A nanobody against archaeal RNase P component 4

The binder covers a largely helical surface of archaeal RNase P component 4, where leucine, isoleucine and valine side chains lie among arginines and a few acidic residues. All structures and outcomes here are computed from modelled interfaces, not measured.

Target sequence: MGIPRRLRKKKAHQRKQRAIAAQSRLGTILAQPQLFEDILIKSVSRDIWRLSTRHQLGLPSEIKHWICRHCNTLIRPGVSARIRIRNGIRIITCECGKVRRFPLSRLNK

Starting nanobody: QVQLVETGGGLVQPGGSLRLSCTASGFDLSSFMSTWYRQAPGKQRELVAVIGYFYNEPNYTDSVRGRFTISRDNTKNMVYLQMNSLKPEDTAVYYCNVLISESWGQGTQVTVSS

Predicted structure:
Amino acid sequence: MGIPRRLRKKKAHQRKQRAIAAQSRLGTILAQPQLFEDILIKSVSRDIWRLSTRHQLGLPSEIKHWICRHCNTLIRPGVSARIRIRNGIRIITCECGKVRRFPLSRLNK
Amino acid sequence: QVQLVETGGGLVQPGGSLRLSCTASGFDLSSFMSTWYRQAPGKQRELVAVIGYFYNEPNYTDSVRGRFTISRDNTKNMVYLQMNSLKPEDTAVYYCNVLISESWGQGTQVTVSS
């Protein structure tokens, strides 16, 4: 009645490998968001987030801090987010309303 | 050999409906995000709709939101665009595409005219 355990593991591995390839393709698009329409970038950002979560993949390190954890859209200053510097703190406000605060890097030179 | 073929266009009156189909051959649509673009005479090709990779989550440009629906059938390897409440401004050649491919098919003409 059921599928043999070895075949189930093989199919699960194949699904994960396809997900890794898809994550890489989506990440390529998010690296240059200015080359694409805004609604496309929003869809790609949500898709990479959900793909990564479903398959227990880490987000690519280049983008993992640039996707809003509340609405899952790419953080784009002047487009989908506002960035301010106050008292040595970087304050990022997403268009969805979520605010994140990061200590400013003090290494310069 | 990757190929996308659009069908289902035609002449329709304002307020009418059409359903466009996109058949993929040579690759599996379930591995890609799918889009519909359109190009009216004298204008640049513009994005109309996009459907997500795994979760079939659609999004639309504002001019068609609420009137058009993108969907995908992975078992048939097809993407659809249901177009309702058509307006003369929707007159264009419609193209489907996957995000990574730079190849475009012939498209399908949609003409909305009284």
């Amino acid at each position: 009645m059921g599928i043999p355990r070895r075949l189930r593991k093989k199919k699960a591995h194949q699904r994960k490998q396809r997900a890794i390839a898809a994550q890489s393709r989506l990440g390529t698009i998010l690296a240059q968001p200015q080359l694409f329409e805004d609604i496309l970038i929003k869809s790609v950002s949500r898709d990479i987030w959900r793909l990564s979560t479903r398959h227990q993949l880490g987000l690519p390190s280049e983008i993992k801090h640039w996707i809003c954890r509340h609405c899952n859209t790419l953080i784009r200053p002047g487009v989908s987010a506002r960035i301010r510097i106050r008292n040595g703190i970087r304050i990022i406000t997403c268009e969805c309303g979520k605010v994140r605060r990061f200590p400013l890097s003090r290494l310069n030179k | 050999q990757v190929q996308l073929v659009e069908t289902g266009g035609g002449l329709v009156q304002p307020g009418g409906s059409l359903r466009l189909s996109c058949t993929a051959s040579g690759f599996d649509l379930s591995s890609f995000m799918s889009t519909w673009y359109r190009q009216a005479p004298g204008k640049q090709r513009e994005l109309v709709a996009v459907i997500g990779y795994f979760y079939n989550e659609p999004n639309y440009t504002d001019s068609v939101r609420g009137r058009f629906t993108i969907s995908r059938d992975n078992t048939k390897n097809m993407v659809y665009l249901q177009m309702n409440s058509l307006k003369p401004e929707d007159t264009a050649v419609y193209y489907c595409n996957v995000l990574i491919s730079e190849s475009w098919g012939q498209g399908t003409q949609v003409t909305v005219s009284s």

Residues are numbered sequentially along each chain, not by an antibody scheme. Substitutions are always in the binder, and each variant is compared with the baseline, the best design so far.

1. Problem: Binder Y55, in CDR2, packs against target R50 and R54. Would you expect Y55R to help the binder engage the target?

Solution: No, predicted engagement seems unaffected, and the baseline stays. The arginine finds no lasting contact, and binder M33 leaves target D47. The tyrosine's packing apparently contributes little.

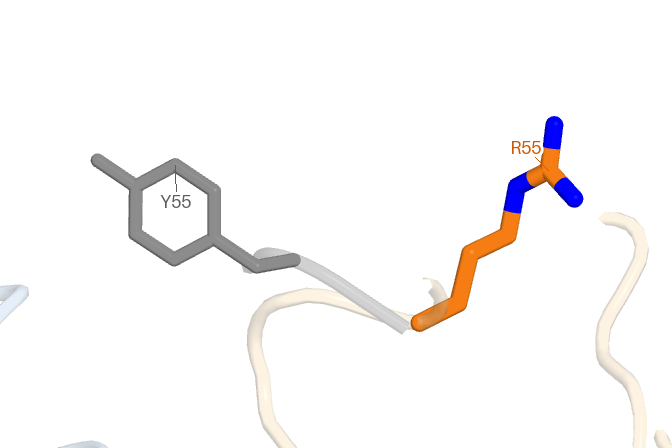
Y55R, with the old binder laid onto the new pose and no target residue near enough to draw; close-ups show old side chains gray, new ones orange and target residues blue. These views use one predicted model apiece and draw its polar contacts as dashes; a bond that most other predictions lack is treated as absent in the text.

2. Problem: Binder L99, in CDR3, rests on target I29 and L40. Does L99D render the binder less effective?

Solution: Yes, it is predicted to be less effective and is dropped. The aspartate only grazes target R25 and I29, while binder I100 shifts from R25 to target F36 and L40. A charge beside this hydrophobic patch probably sheds water without adequate compensation.

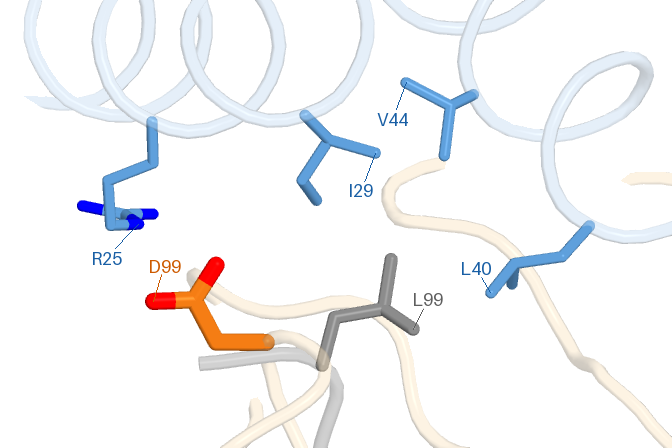
L99D with target R25, I29, L40 and V44.

3. Problem: Binder S31, in CDR1, hydrogen-bonds through its backbone to target R25. Does the S31K variant bind more tightly than the baseline?

Solution: No, it is predicted to bind less tightly, so serine stays. The model cannot place this variant reliably. One possibility is that a long, positive lysine suits the neighbouring target arginines poorly.

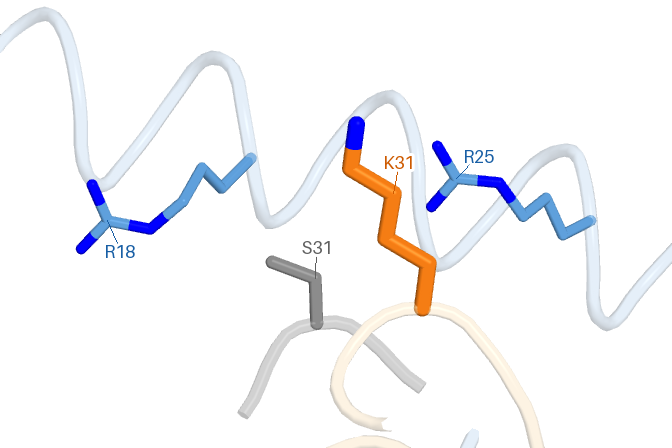
S31K with target R18 and R25.

4. Problem: In CDR2, binder V50 packs against target L40 and S43, G52 grazes target D47, F54 meets target L51, and Y55 lies on target R50 and R54. Is V50S/G52R/F54L/Y55H predicted to improve on the baseline?

Solution: No, it is a large step backward and is discarded. No dependable pose emerges. Losing the valine's hydrophobic surface or crowding the glycine's site could be responsible, but the substitutions cannot be judged separately.

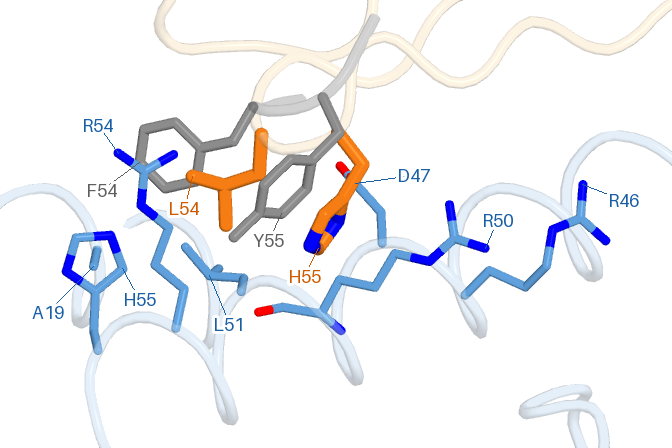
F54L and Y55H laid onto the earlier design's pose, with target residues including R50, L51, R54 and H55.

5. Problem: Binder M33, in CDR1, contacts target L26, S43, V44 and D47. Binder Y53, in CDR2, packs against target A22 and L51 and makes a backbone hydrogen bond to D47. With V50 and G52 as before, is M33N/V50E/G52Y/Y53F a poorer binder than the baseline?

Solution: Yes, it is predicted to be far poorer and is set aside. Its placement is uncertain. Polar groups at 33 and 50 would plausibly suit their hydrophobic partners badly, and bulk again replaces G52, though no single cause is isolated.

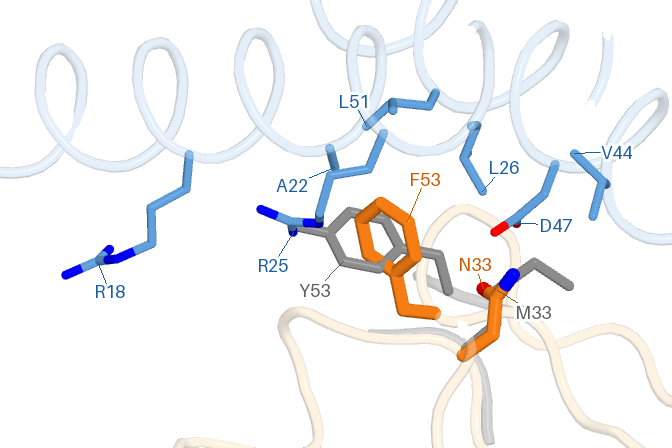
Y53F and M33N laid onto the earlier design's pose, with target residues including A22, L26, V44, D47 and L51.

6. Problem: Binder F54 packs against target L51. Would you expect F54M to help engagement?

Solution: No, predicted engagement is about the same, so phenylalanine remains. Methionine keeps the L51 contact and also reaches target R54. A flexible hydrophobic chain can apparently stand in for the ring.

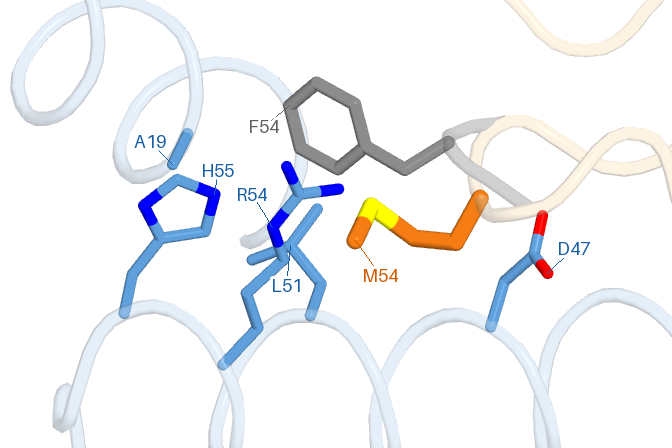
F54M with target A19, D47, L51, R54 and H55.

7. Problem: Binder Y53 lies against target A22 and L51, its backbone bonded to target D47. Does Y53P render the binder less effective?

Solution: No, it is predicted to be more effective and becomes the baseline. Proline packs against D47 and gives up the tyrosine's other contacts. Binder F54 now reaches target R18, S31 adds a hydrogen bond to target R25, and framework Y37 packs against target E37, while M33 and V50 leave target S43. The smaller residue may let neighbouring side chains settle more favorably.

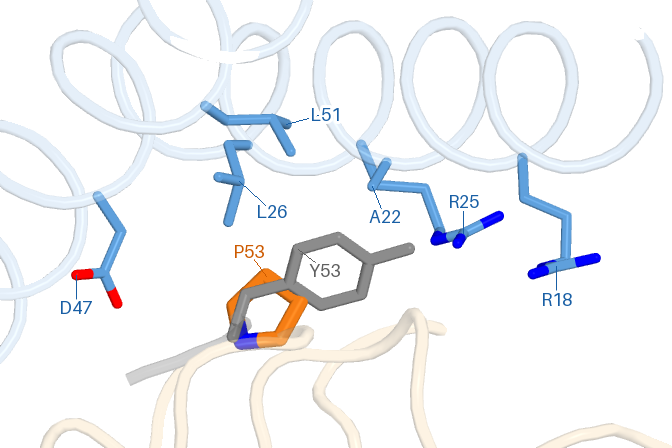
Y53P with target residues including A22, L26, D47 and L51.

8. Problem: Binder P58, in CDR2, only brushes target R46. Does the P58F variant bind more tightly than the baseline?

Solution: No, it is expected to bind less tightly and is not kept. Phenylalanine likewise just brushes R46, and binder M33 regains target S43. These contacts do not explain the loss; proline may help shape the loop.

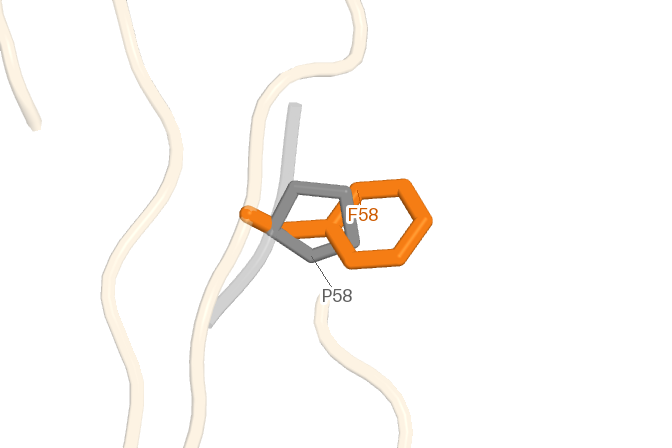
P58F, with no target residue near enough to draw.

9. Problem: Binder F54 now nestles among target R18, A19, A22 and L51. Binder Y55 packs against target R50, L51 and R54 and hydrogen-bonds to target H55. Is F54W/Y55G predicted to be an improvement?

Solution: No, it is a major step backward, and the baseline holds. The pose is unreliable. Tryptophan may be too large for the site, or glycine may loosen the loop; this pairing cannot distinguish the two.

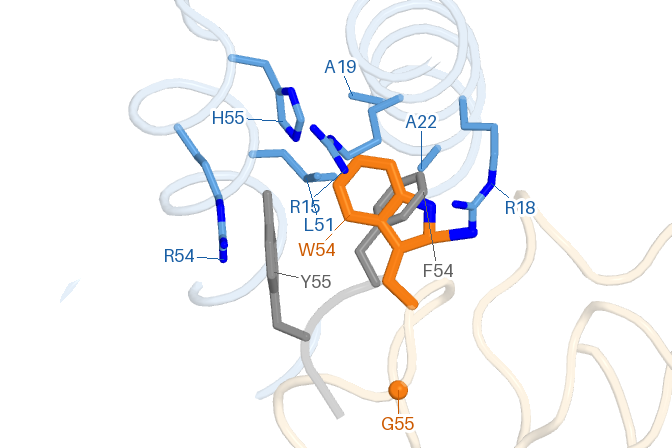
F54W and Y55G with target residues including R18, A19, A22, L51, R54 and H55.

10. Problem: Binder M33 contacts target L26, V44 and D47. Binder G52 grazes D47, P53 packs against it, and F54 sits by target R18, A19, A22 and L51. Is M33N/G52S/P53S/F54D a poorer binder than the baseline?

Solution: Yes, it is predicted to be much poorer and is abandoned. No trustworthy pose is found. Stripping hydrophobic side chains from both 33 and 54 is a plausible cause, though the other substitutions may contribute.

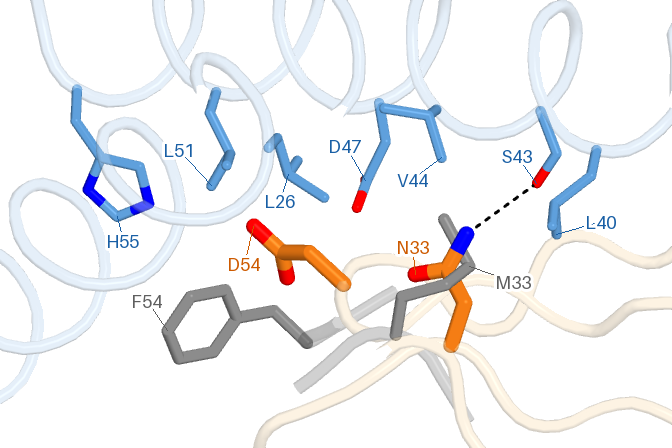
F54D and M33N with target residues including L26, V44, D47 and L51.

11. Problem: In CDR1, binder F32 packs against target R25, and M33 against target L26, V44 and D47. Would you expect F32Y/M33L to help engagement?

Solution: Yes, it should help according to the prediction, and both substitutions enter the baseline. Tyrosine stays on R25, while leucine keeps L26 and V44 but leaves D47. Binder S30 gains a hydrogen bond to target R18, and L99 loses target I29. Leucine may fit the hydrophobic patch more neatly, although this variant alone cannot assign credit.

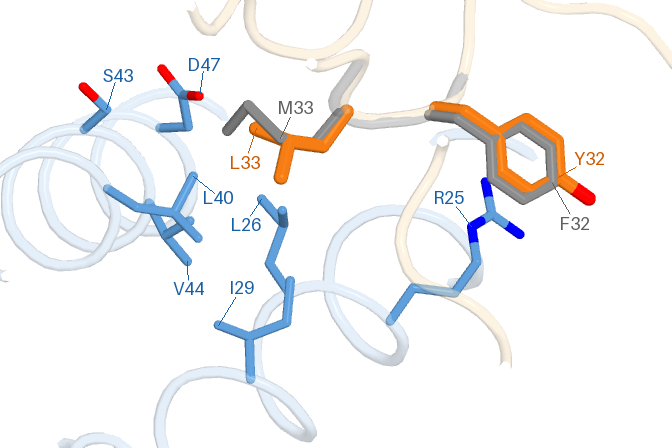
M33L and F32Y with target residues including R25, L26, V44 and D47.

12. Problem: In this baseline, binder P53 packs against target A22, L26 and D47, and Y55 just brushes target R54. Binder N56 in CDR2 and I100 in CDR3 have no lasting contacts. Does P53S/Y55N/N56G/I100P render the binder less effective?

Solution: No, it is predicted to be more effective, and the whole set is carried forward. Binder S53 hydrogen-bonds to target D47 and R50 through both backbone and side chain, with N55 and G56 making only glancing contact. Binder P100 packs against target R25 and I29. Binder V50 regains target S43 and L99 regains I29, while E57 loses a salt bridge to target R50. The new hydrogen bonds and CDR3 packing may both contribute. Since serine at 53 also appears in variant 10, that loss probably reflects the accompanying substitutions.

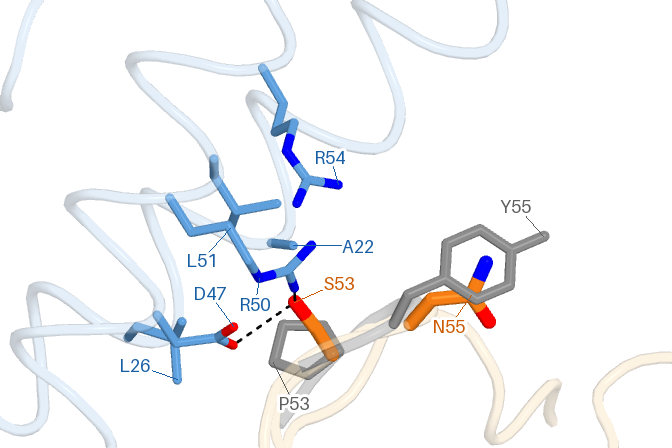
P53S and Y55N with target residues including D47, R50, L51 and R54.

13. Problem: Binder Y32 lies against target R25. Does the Y32F variant bind more tightly than the baseline?

Solution: No, it is predicted to bind about as tightly, so tyrosine stays. Phenylalanine makes the same contact, suggesting that the hydroxyl is dispensable. This points to M33L as the likelier source of the gain in variant 11, although the background has since changed.

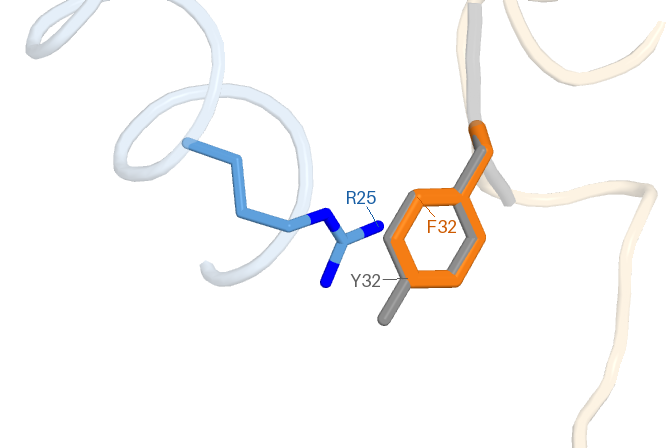
Y32F with target R25.

14. Problem: Binder E57, in CDR2, now has no stable partner, and P100 packs against target R25 and I29. Is E57Y/P100M predicted to be an improvement?

Solution: No, it is a step backward and is not adopted. Tyrosine packs against target R50, and methionine keeps I29 but loses R25. Hydrogen bonds from binder S30 to target R18 and from S53 to target R50 disappear. Losing proline's rigidity or an acidic charge near arginines could account for the decline.

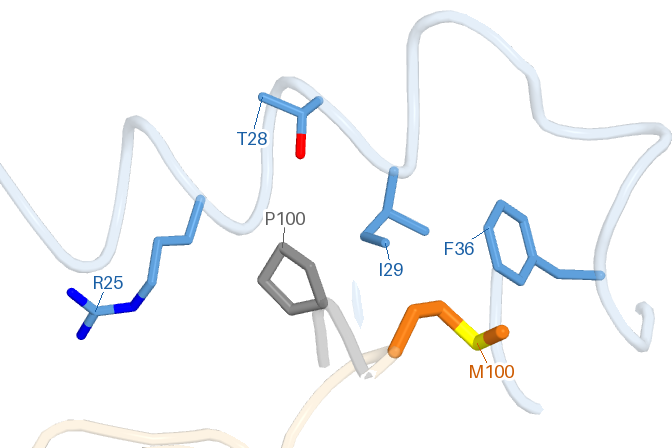
P100M with target R25, T28, I29 and F36.

15. Problem: Binder S30, in CDR1, hydrogen-bonds to target R18. Is S30Y a poorer binder than the baseline?

Solution: No, it is predicted to be equivalent, and the baseline stands. Tyrosine finds no steady partner, and side-chain hydrogen bonds from binder S31 to target R25 and S53 to target R50 lapse. Binder F54 gains a backbone hydrogen bond to that R50 and packs against target H55, perhaps offsetting the losses.

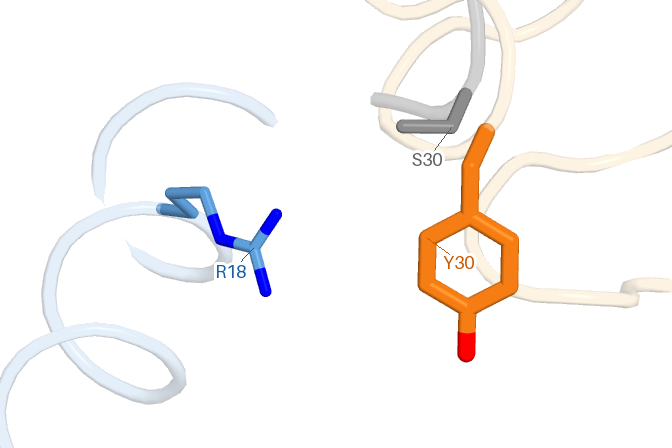
S30Y with target R18.

16. Problem: Binder D28, in CDR1, forms a salt bridge with target R18. Would you expect D28Q to help engagement?

Solution: No, predicted engagement seems unaffected, and aspartate remains. Glutamine makes no lasting contact. Binder S30, S31 and S53 lose hydrogen bonds to target R18, R25 and R50 respectively, while F54 reaches target R15. The salt bridge may be worth little because water competes for such charges.

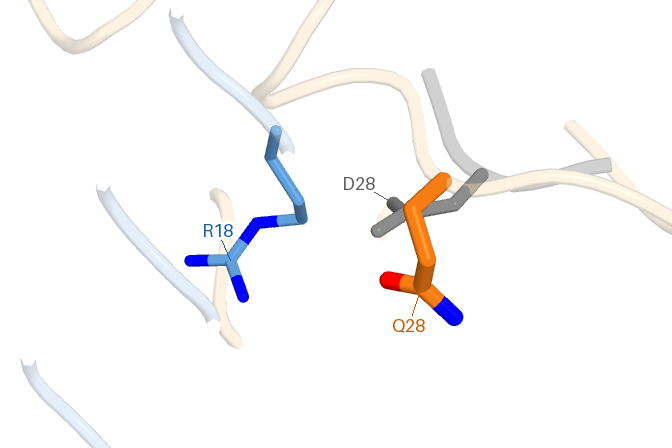
D28Q with target R18.

The best design is variant 12, which differs from the start by F32Y/M33L/Y53S/Y55N/N56G/I100P. It is predicted to bind far better than the starting nanobody, with a confidently modelled interface.

Final sequence: QVQLVETGGGLVQPGGSLRLSCTASGFDLSSYLSTWYRQAPGKQRELVAVIGSFNGEPNYTDSVRGRFTISRDNTKNMVYLQMNSLKPEDTAVYYCNVLPSESWGQGTQVTVSS

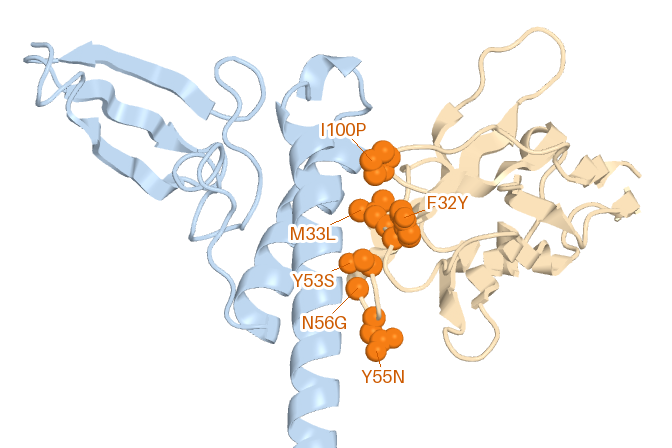
The final complex, with the target pale blue, the binder pale orange and side chains that differ from the start as orange spheres.

The predictions favor hydrophobic cover for the target's nonpolar surface: binder L33 on target L26 and V44, V50 on L40, L99 on I29, F36 and L40, and F54 on A19 and L51, with methionine tolerated at 54. Target R25 takes packing from an aromatic ring at binder 32 and from P100, along with hydrogen bonds from S31. At binder 53, a small residue is favored: proline, or serine bonded to target D47 and R50 in the final loop. Framework Y37, L47 and T61 meet target E37 and I39 but are untested. Binder 28, 30 and 55 appear more forgiving.

The predictions argue against aspartate at binder 99, lysine at 31 and phenylalanine at 58. Less certainly, because the evidence comes from combined substitutions, they favor keeping G52 and P100 and avoiding polar side chains at 33, 50 and 54.